A phenylalanine on one strand of the target, an LTD domain-containing protein from a marine sediment metagenome, lay at the middle of the binding site. A methionine and a valine extended this nonpolar patch, and loops rich in polar residues bordered it.

Target sequence: MASWLSENLNEREEISTGPTRLNGWSLTNTGTEARFVGFKNGDKTKPMIVVPAGEVESMSGLDEPFPDGLAIESLTGDGTLIANVFFEVREPLPDMTSLKGQPLTPSPEAE

Starting binder, a 71-residue helical minibinder: SSKEVIALFKEIMADAEELLAILQANGGDREDPEAQAKMEEIRAKIKKAAGGTPDENQGTLDMMLDYLKNQ

Folding the sequences together gives this model.
């Protein structure tokens, strides 16, 4: 399990570029306004979370797939959100249509 | 308060579902007057909850629409 930390999340940030499992987060809003946070599988938003002013929103024990990578985004202009994200990088499955990625041995054996 | 923010967030998400329905019915036409009026309403609620500029609040709304499309 790996962790990623932003001390001031105020834009889209890439956490992992390959297949990833989201395990949890801790989102701390030290500002005076609520924050909306989205986790992104590539460009697709998965969960969205609201973090009220002065509060911490936490989640653990997840195993959510992000096959196109894991990013986090919060767009309000107040840079007061601390984000700690727990995740696990997965190796990509071989592309069964790619001869370079799958060792179909050039065998004289019949299929 | 936290309770008020959570209630407002739920209201915003319900409004975003209505907007998504408008857009699905008109073939994704974001310039449609009904869609524009709903976006303005939602951005005002996002601003009430979280501050932000109009562009930031539109970005937040776009994330909400994307979330709803990909459930």
């Amino acid at each position: 399990m790996a962790s990623w930390l932003s001390e001031n999340l105020n834009e889209r940030e890439e956490i992992s570029t390959g297949p990833t499992r989201l395990n949890g987060w801790s989102l701390t809003n030290t500002g005076t306004e609520a924050r909306f946070v989205g986790f992104k599988n590539g460009d697709k938003t998965k969960p969205m979370i609201v973090v009220p002013a002065g509060e911490v929103e936490s989640m653990s024990g997840l195993d959510e797939p992000f096959p196109d990578g894991l990013a986090i985004e919060s767009l309000t202009g107040d840079g007061t959100l601390i984000a700690n994200v727990f995740f696990e990088v997965r190796e990509p499955l071989p592309d069964m249509t790619s001869l370079k990625g799958q060792p179909l041995t050039p065998s004289p054996e019949a299929e | 308060s936290s309770k008020e923010v959570i209630a407002l967030f739920k209201e915003i998400m319900a409004d975003a579902e209505e907007l998504l329905a408008i857009l699905q019915a008109n073939g994704g036409d974001r310039e449609d007057p009904e869609a524009q009026a709903k976006m303005e309403e939602i951005r005002a609620k996002i601003k009430k909850a979280a501050g932000g500029t109009p562009d930031e609040n539109q970005g937040t709304l776009d994330m909400m629409l994307d979330y709803l499309k990909n459930q």

All structures and binding effects here were computed, and none is an experimental finding. Each variant carried swaps in the binder and was compared with the baseline, the best design up to that point.

## Variant 1: positions 49 and 50

Introducing Ala49→Glu/Ala50→Asn greatly impaired predicted binding. Both helix 2 alanines had rested against the target's Phe36, and the backbone of Ala49 had hydrogen-bonded to that of target Ala34. The variant could not be placed reliably, so its contacts were unknown. Larger, polar side chains probably fitted badly against the aromatic ring, and the baseline stayed.

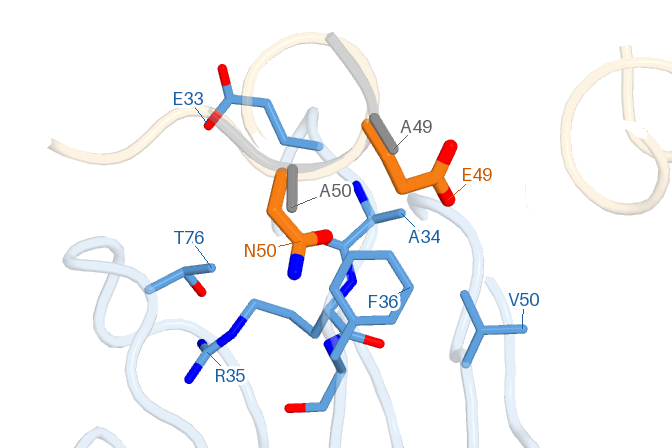
Ala49→Glu/Ala50→Asn overlaid on the baseline pose near target Ala34 and Phe36, with old side chains gray, new ones orange and target residues blue. These views use one predicted model apiece and draw its polar contacts as dashes; a bond that most other predictions lack is treated as absent in the text.

## Variant 2: positions 63 and 67

The model said Met63→Asn/Tyr67→Thr weakened the interface. On helix 3, Met63 had touched the target's Met48 and Glu73, while Tyr67 lay along the target loop from Thr45 to Met48. No dependable pose emerged, and the pair was dropped. The shorter, polar replacements may have left that surface uncovered.

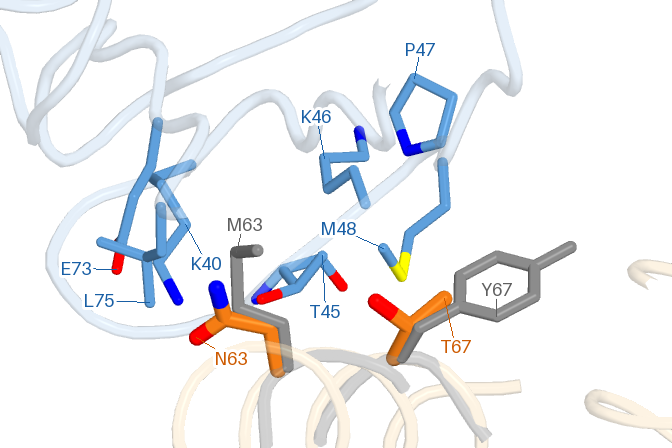
Met63→Asn/Tyr67→Thr overlaid near target Thr45, Pro47, Met48 and Glu73.

## Variant 3: positions 66 and 67

Predicted binding after Asp66→Ile/Tyr67→Phe was much weaker. Asp66 had leaned on target Lys44 and Thr45, hydrogen-bonding to both the side chain and backbone of the threonine. Isoleucine's side chain cannot form such bonds, and phenylalanine lacks tyrosine's hydroxyl. Either loss could have left the binding mode uncertain, and neither swap was kept.

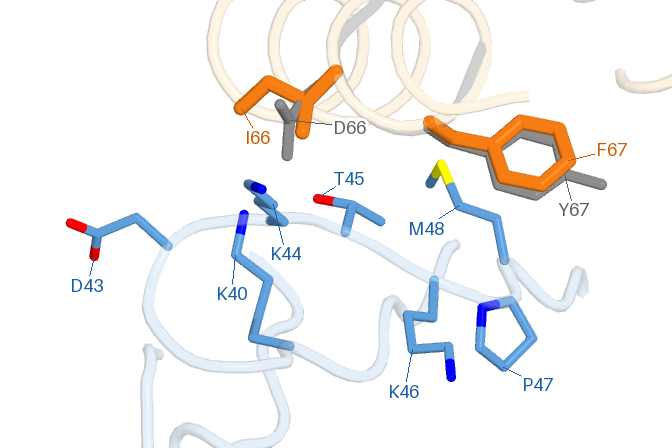
Asp66→Ile/Tyr67→Phe overlaid near target Lys44, Thr45 and Pro47.

## Variant 4: positions 51 and 66

Modelling Gly51→Thr/Asp66→Ala suggested far poorer binding, with no settled pose. Gly51, in a binder loop, had only grazed target Glu33, but threonine may have restricted a turn that needed glycine's flexibility. Alanine also removed the carboxylate facing target Thr45. The baseline was unchanged.

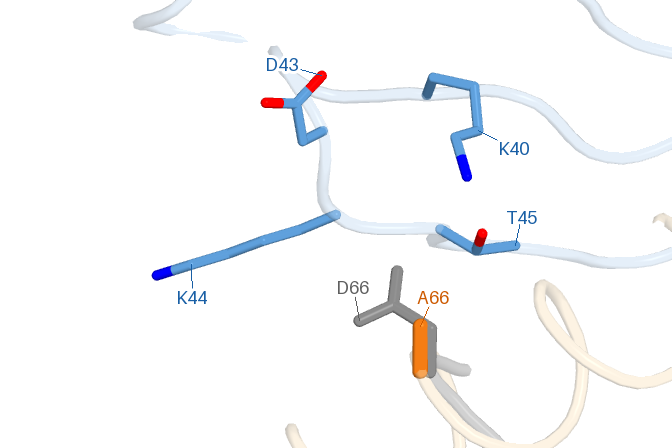
Asp66→Ala overlaid near target Lys40, Lys44 and Thr45.

## Variant 5: positions 2 and 64

Introducing Ser2→Asn/Met64→Gln improved predicted binding. On helix 1, Asn2 kept serine's contact with target Pro52 and its hydrogen bond to Glu55, and added a bond to the backbone of target Ala53. Met64 had packed against the target's Phe36 and Met48, whereas Gln64 only brushed Met48, which binder Thr60 now also reached.

The amide at position 2 plausibly suited this polar edge of the site, though the two effects could not be separated. This variant became the baseline.

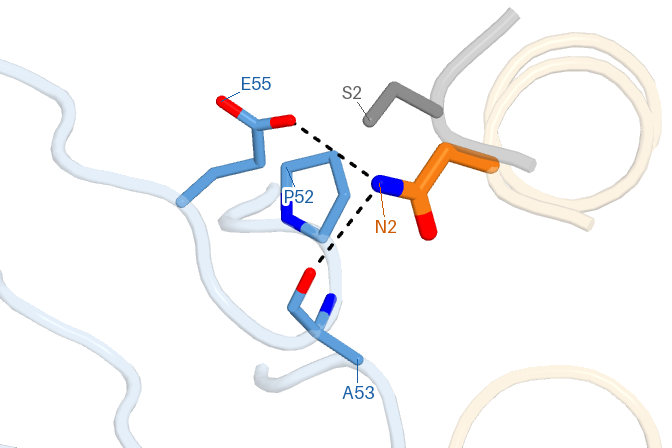
Ser2→Asn beside target Pro52, Ala53 and Glu55.

## Variant 6: positions 9 and 66

According to the model, Phe9→Tyr/Asp66→Asn severely weakened the interface, and the pair was discarded. Phe9 of helix 1 had sat on the target's Phe36, Met48 and Val50, where a hydroxyl would probably lack a partner. Asparagine kept the shape of Asp66 but lost its charge near the target's lysines. Without a trustworthy pose, neither explanation could be checked.

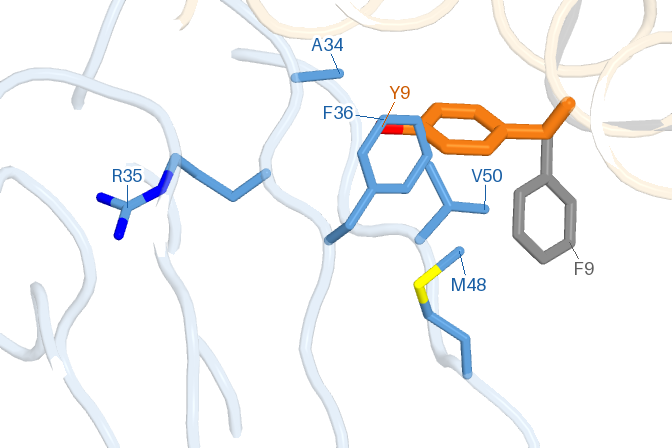
Phe9→Tyr overlaid near target Phe36, Met48 and Val50.

## Variant 7: positions 2 and 56

Binding after Asn2→Ser/Glu56→Ser was predicted to be far weaker, and both swaps were set aside. The first undid the change that had reached target Ala53, and the second shortened a helix 3 side chain lying against target Leu75. The starting design had held a pose with Ser2 and this variant did not, casting some suspicion on Ser56.

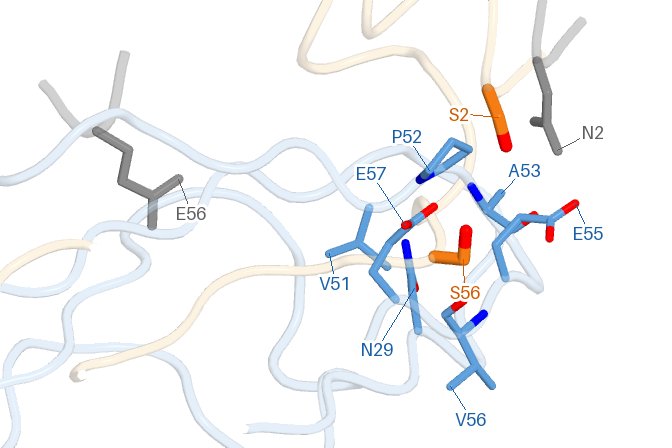
Asn2→Ser/Glu56→Ser overlaid, with target Pro52, Ala53 and Glu55 drawn.

## Variant 8: positions 56 and 66

Calculations on Glu56→His/Asp66→Lys suggested much poorer binding and gave no clear placement. Histidine replaced the flexible acid beside target Leu75 with a ring. Lysine put a positive charge next to the target's lysine-rich loop, where repulsion and loss of the Thr45 bonds seemed likely. Both acids stayed in the baseline.

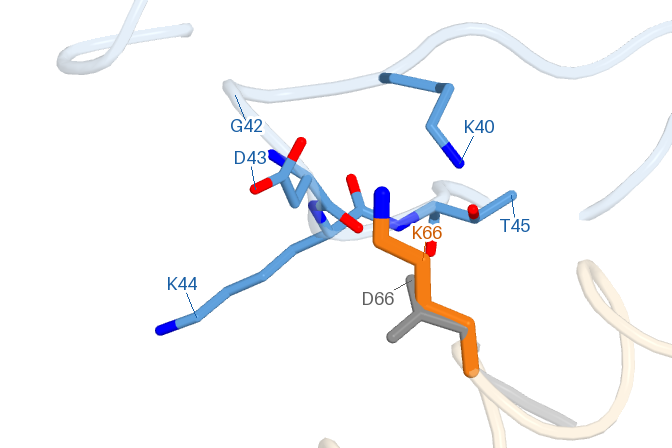
Asp66→Lys overlaid near target Lys40, Lys44 and Thr45.

## Variant 9: positions 5 and 51

With Val5→Ile/Gly51→Tyr, the computed verdict was a large impairment. Val5 of helix 1 had met target Ala34, while Gly51 only skimmed target Glu33 and Thr76. These modest contacts did not explain why the pose became unreliable, though crowding or a strained binder loop was possible. The pair went no further.

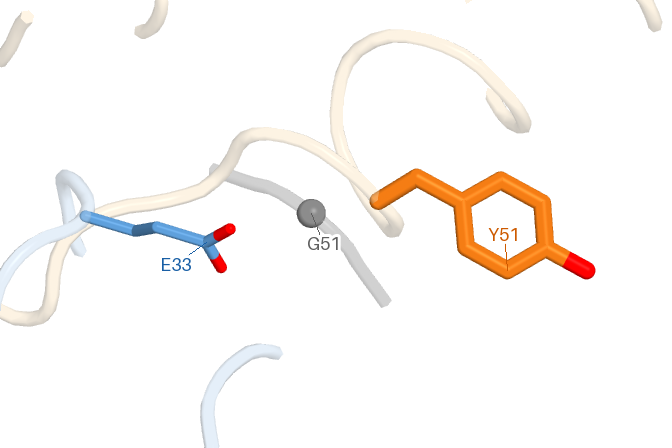
Gly51→Tyr overlaid near target Glu33.

## Variant 10: positions 50 and 66

The model indicated that Ala50→Gly/Asp66→Asn greatly weakened the interface, leaving the binder's position in doubt. Glycine removed the methyl group resting on target Phe36 and tends to loosen helices. Asparagine again neutralized the partner of target Thr45, so either swap could have been responsible. Neither was retained.

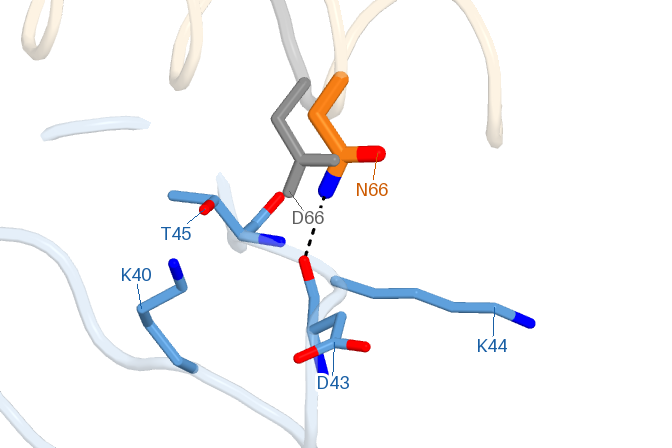
Asp66→Asn beside target Lys40, Lys44 and Thr45.

## Variant 11: positions 50 and 63

Expected binding after Ala50→Lys/Met63→Trp was much weaker, and the baseline held. Lysine brought a long, charged chain to the close contact with target Phe36. Tryptophan added bulk where methionine had met target Met48 and Glu73, but with no credible complex its own fit could not be judged.

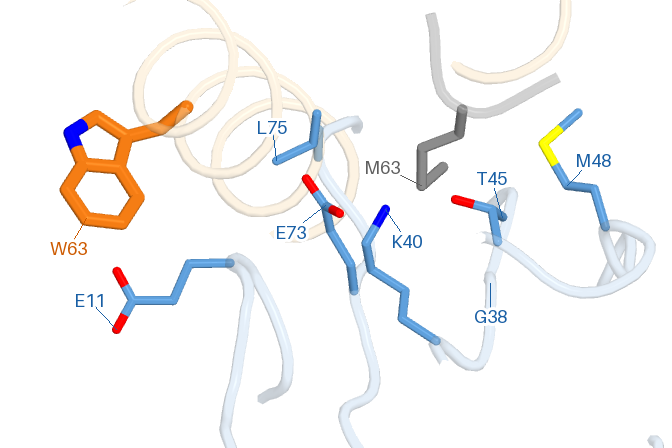
Met63→Trp overlaid near target Gly38, Met48, Glu73 and Leu75.

## Variant 12: positions 56 and 64

Modelling Glu56→Arg/Gln64→Glu pointed to far poorer binding, without a firm pose. Arginine reversed the charge beside target Leu75, and glutamate placed an acid at the edge of the nonpolar target Met48. The old contacts were too sparse to establish a cause. Both swaps were left behind.

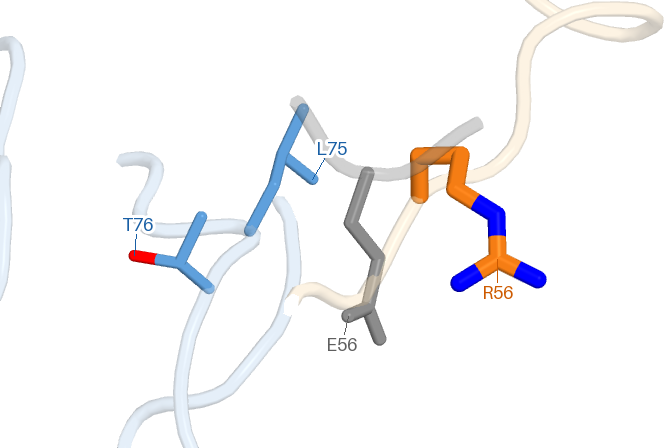
Glu56→Arg overlaid near target Leu75 and Thr76.

## Variant 13: positions 9 and 67

Introducing Phe9→Leu/Tyr67→Phe sharply impaired predicted binding, although both swaps were conservative. Leucine may have been too small to span the target's Phe36, Met48 and Val50. Phenylalanine preserved the ring that had lain along target Thr45 to Pro47, minus its hydroxyl. The variant found no convincing position and was dropped.

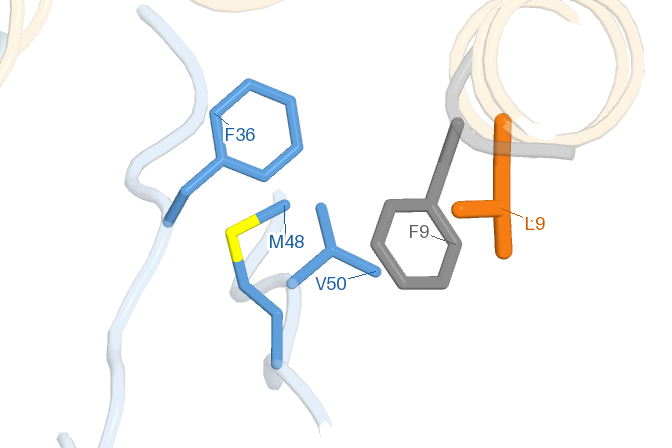
Phe9→Leu overlaid near target Phe36, Met48 and Val50.

## Variant 14: positions 49 and 67

In the model, Ala49→Leu/Tyr67→Leu weakened the interface badly. Leu49 may have crowded the close approach to target Ala34 and Phe36, while Leu67 offered no flat ring to the loop around target Pro47. The new contacts could not be resolved, and the baseline remained.

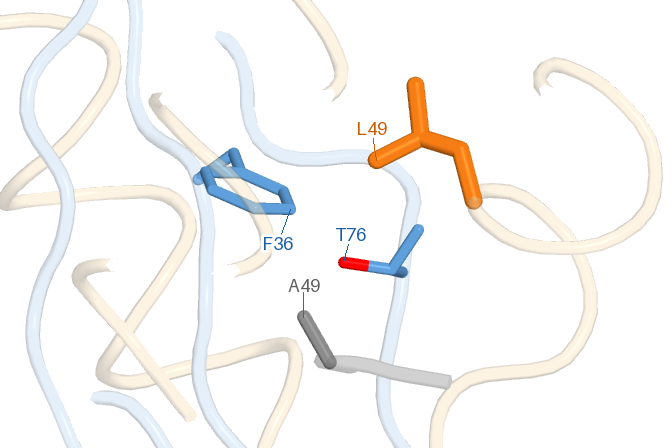
Ala49→Leu overlaid near target Phe36 and Thr76.

## Variant 15: positions 56 and 60

Computed binding after Glu56→Ser/Thr60→Ile was far weaker, with an indeterminate pose. Thr60 of helix 3 had packed against the target's Phe36 and Met48. Isoleucine matched their nonpolar character but may have been too long, or the harm may have come from shortening residue 56 beside target Leu75. Neither swap was adopted.

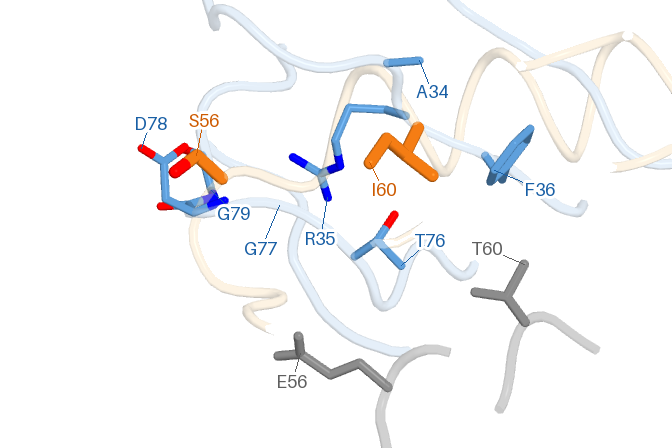
Glu56→Ser/Thr60→Ile overlaid near target Phe36, Thr76 and Asp78.

## Variant 16: positions 9 and 52

The prediction for Phe9→Glu/Gly52→Trp was much poorer binding, and the pair was rejected. Glutamate put a charge where a ring had covered target Phe36, Met48 and Val50, which is usually costly. Tryptophan replaced a loop glycine that had just reached target Glu33. No reliable structure showed which mattered more.

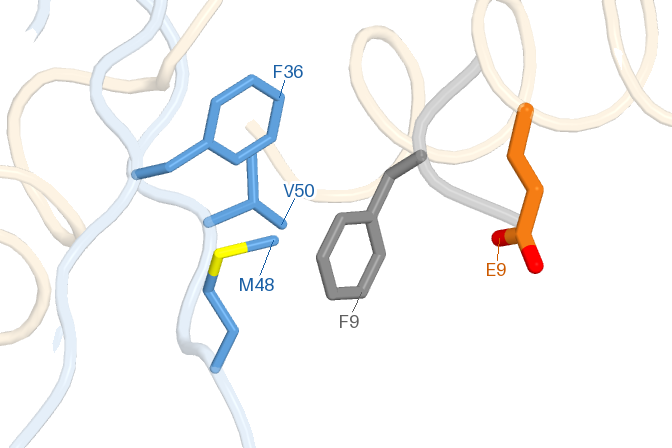
Phe9→Glu overlaid near target Phe36, Met48 and Val50.

## Variant 17: positions 60 and 63

With Thr60→Val/Met63→Tyr, the verdict for predicted binding was improvement. Valine, shaped like threonine but nonpolar, kept the contacts with target Phe36 and Met48 and added Leu75. Tyr63 gave up target Glu73, stayed on Met48, and reached Gly38, Lys40, Thr45, Lys46 and Leu75. It also hydrogen-bonded to the backbone of target Phe39 and Lys46, so its ring and hydroxyl both appeared useful.

Nearby, binder Glu56 moved from target Leu75 to Thr76, and Tyr67 gained a backbone hydrogen bond with target Thr45. Binder Ala49 and Asp66 lost their bonds to the backbone of target Ala34 and Thr45, respectively. The gain belonged to the pair, and both swaps were kept.

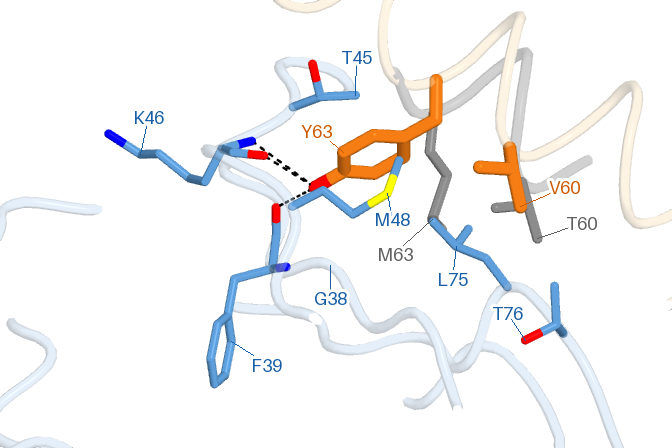
Thr60→Val/Met63→Tyr beside target Gly38, Phe39, Lys46, Met48 and Leu75.

## What the predictions favored

The best design was variant 17, carrying Ser2→Asn/Thr60→Val/Met63→Tyr/Met64→Gln. Its interface was modelled with confidence, and its predicted binding was far better than that of the start.

Final sequence: SNKEVIALFKEIMADAEELLAILQANGGDREDPEAQAKMEEIRAKIKKAAGGTPDENQGVLDYQLDYLKNQ

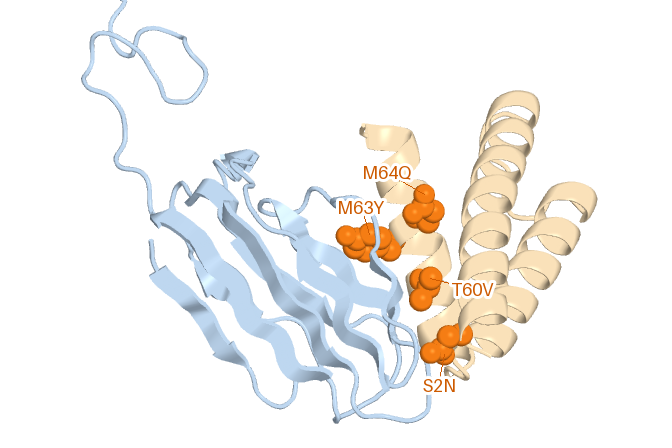
The final complex, with the target pale blue, the binder pale orange and side chains that differ from the start as orange spheres.

The predictions favored close, nonpolar cover for the target's Phe36, Met48 and Val50: phenylalanine at binder position 9, alanines at 49 and 50, and a compact valine at 60, with Val5 alongside on target Ala34. Along the target loop from Thr45 to Pro47, they favored Tyr63 for packing and backbone hydrogen bonds, Asp66 as a partner for Thr45, and the ring of Tyr67. At the edges, Asn2 bonded to target Ala53 and Glu55, and Glu56 to the backbone of target Gly77, despite sitting near the like charge of target Asp78.

Because swaps always came in pairs, the cautions for individual positions were tentative. The predictions argued against charge or added bulk at binder positions 49 and 50, against replacing loop glycines 51 and 52, and against giving up Phe9, Glu56, Asp66 or Tyr67, even for close chemical relatives at 9, 66 and 67.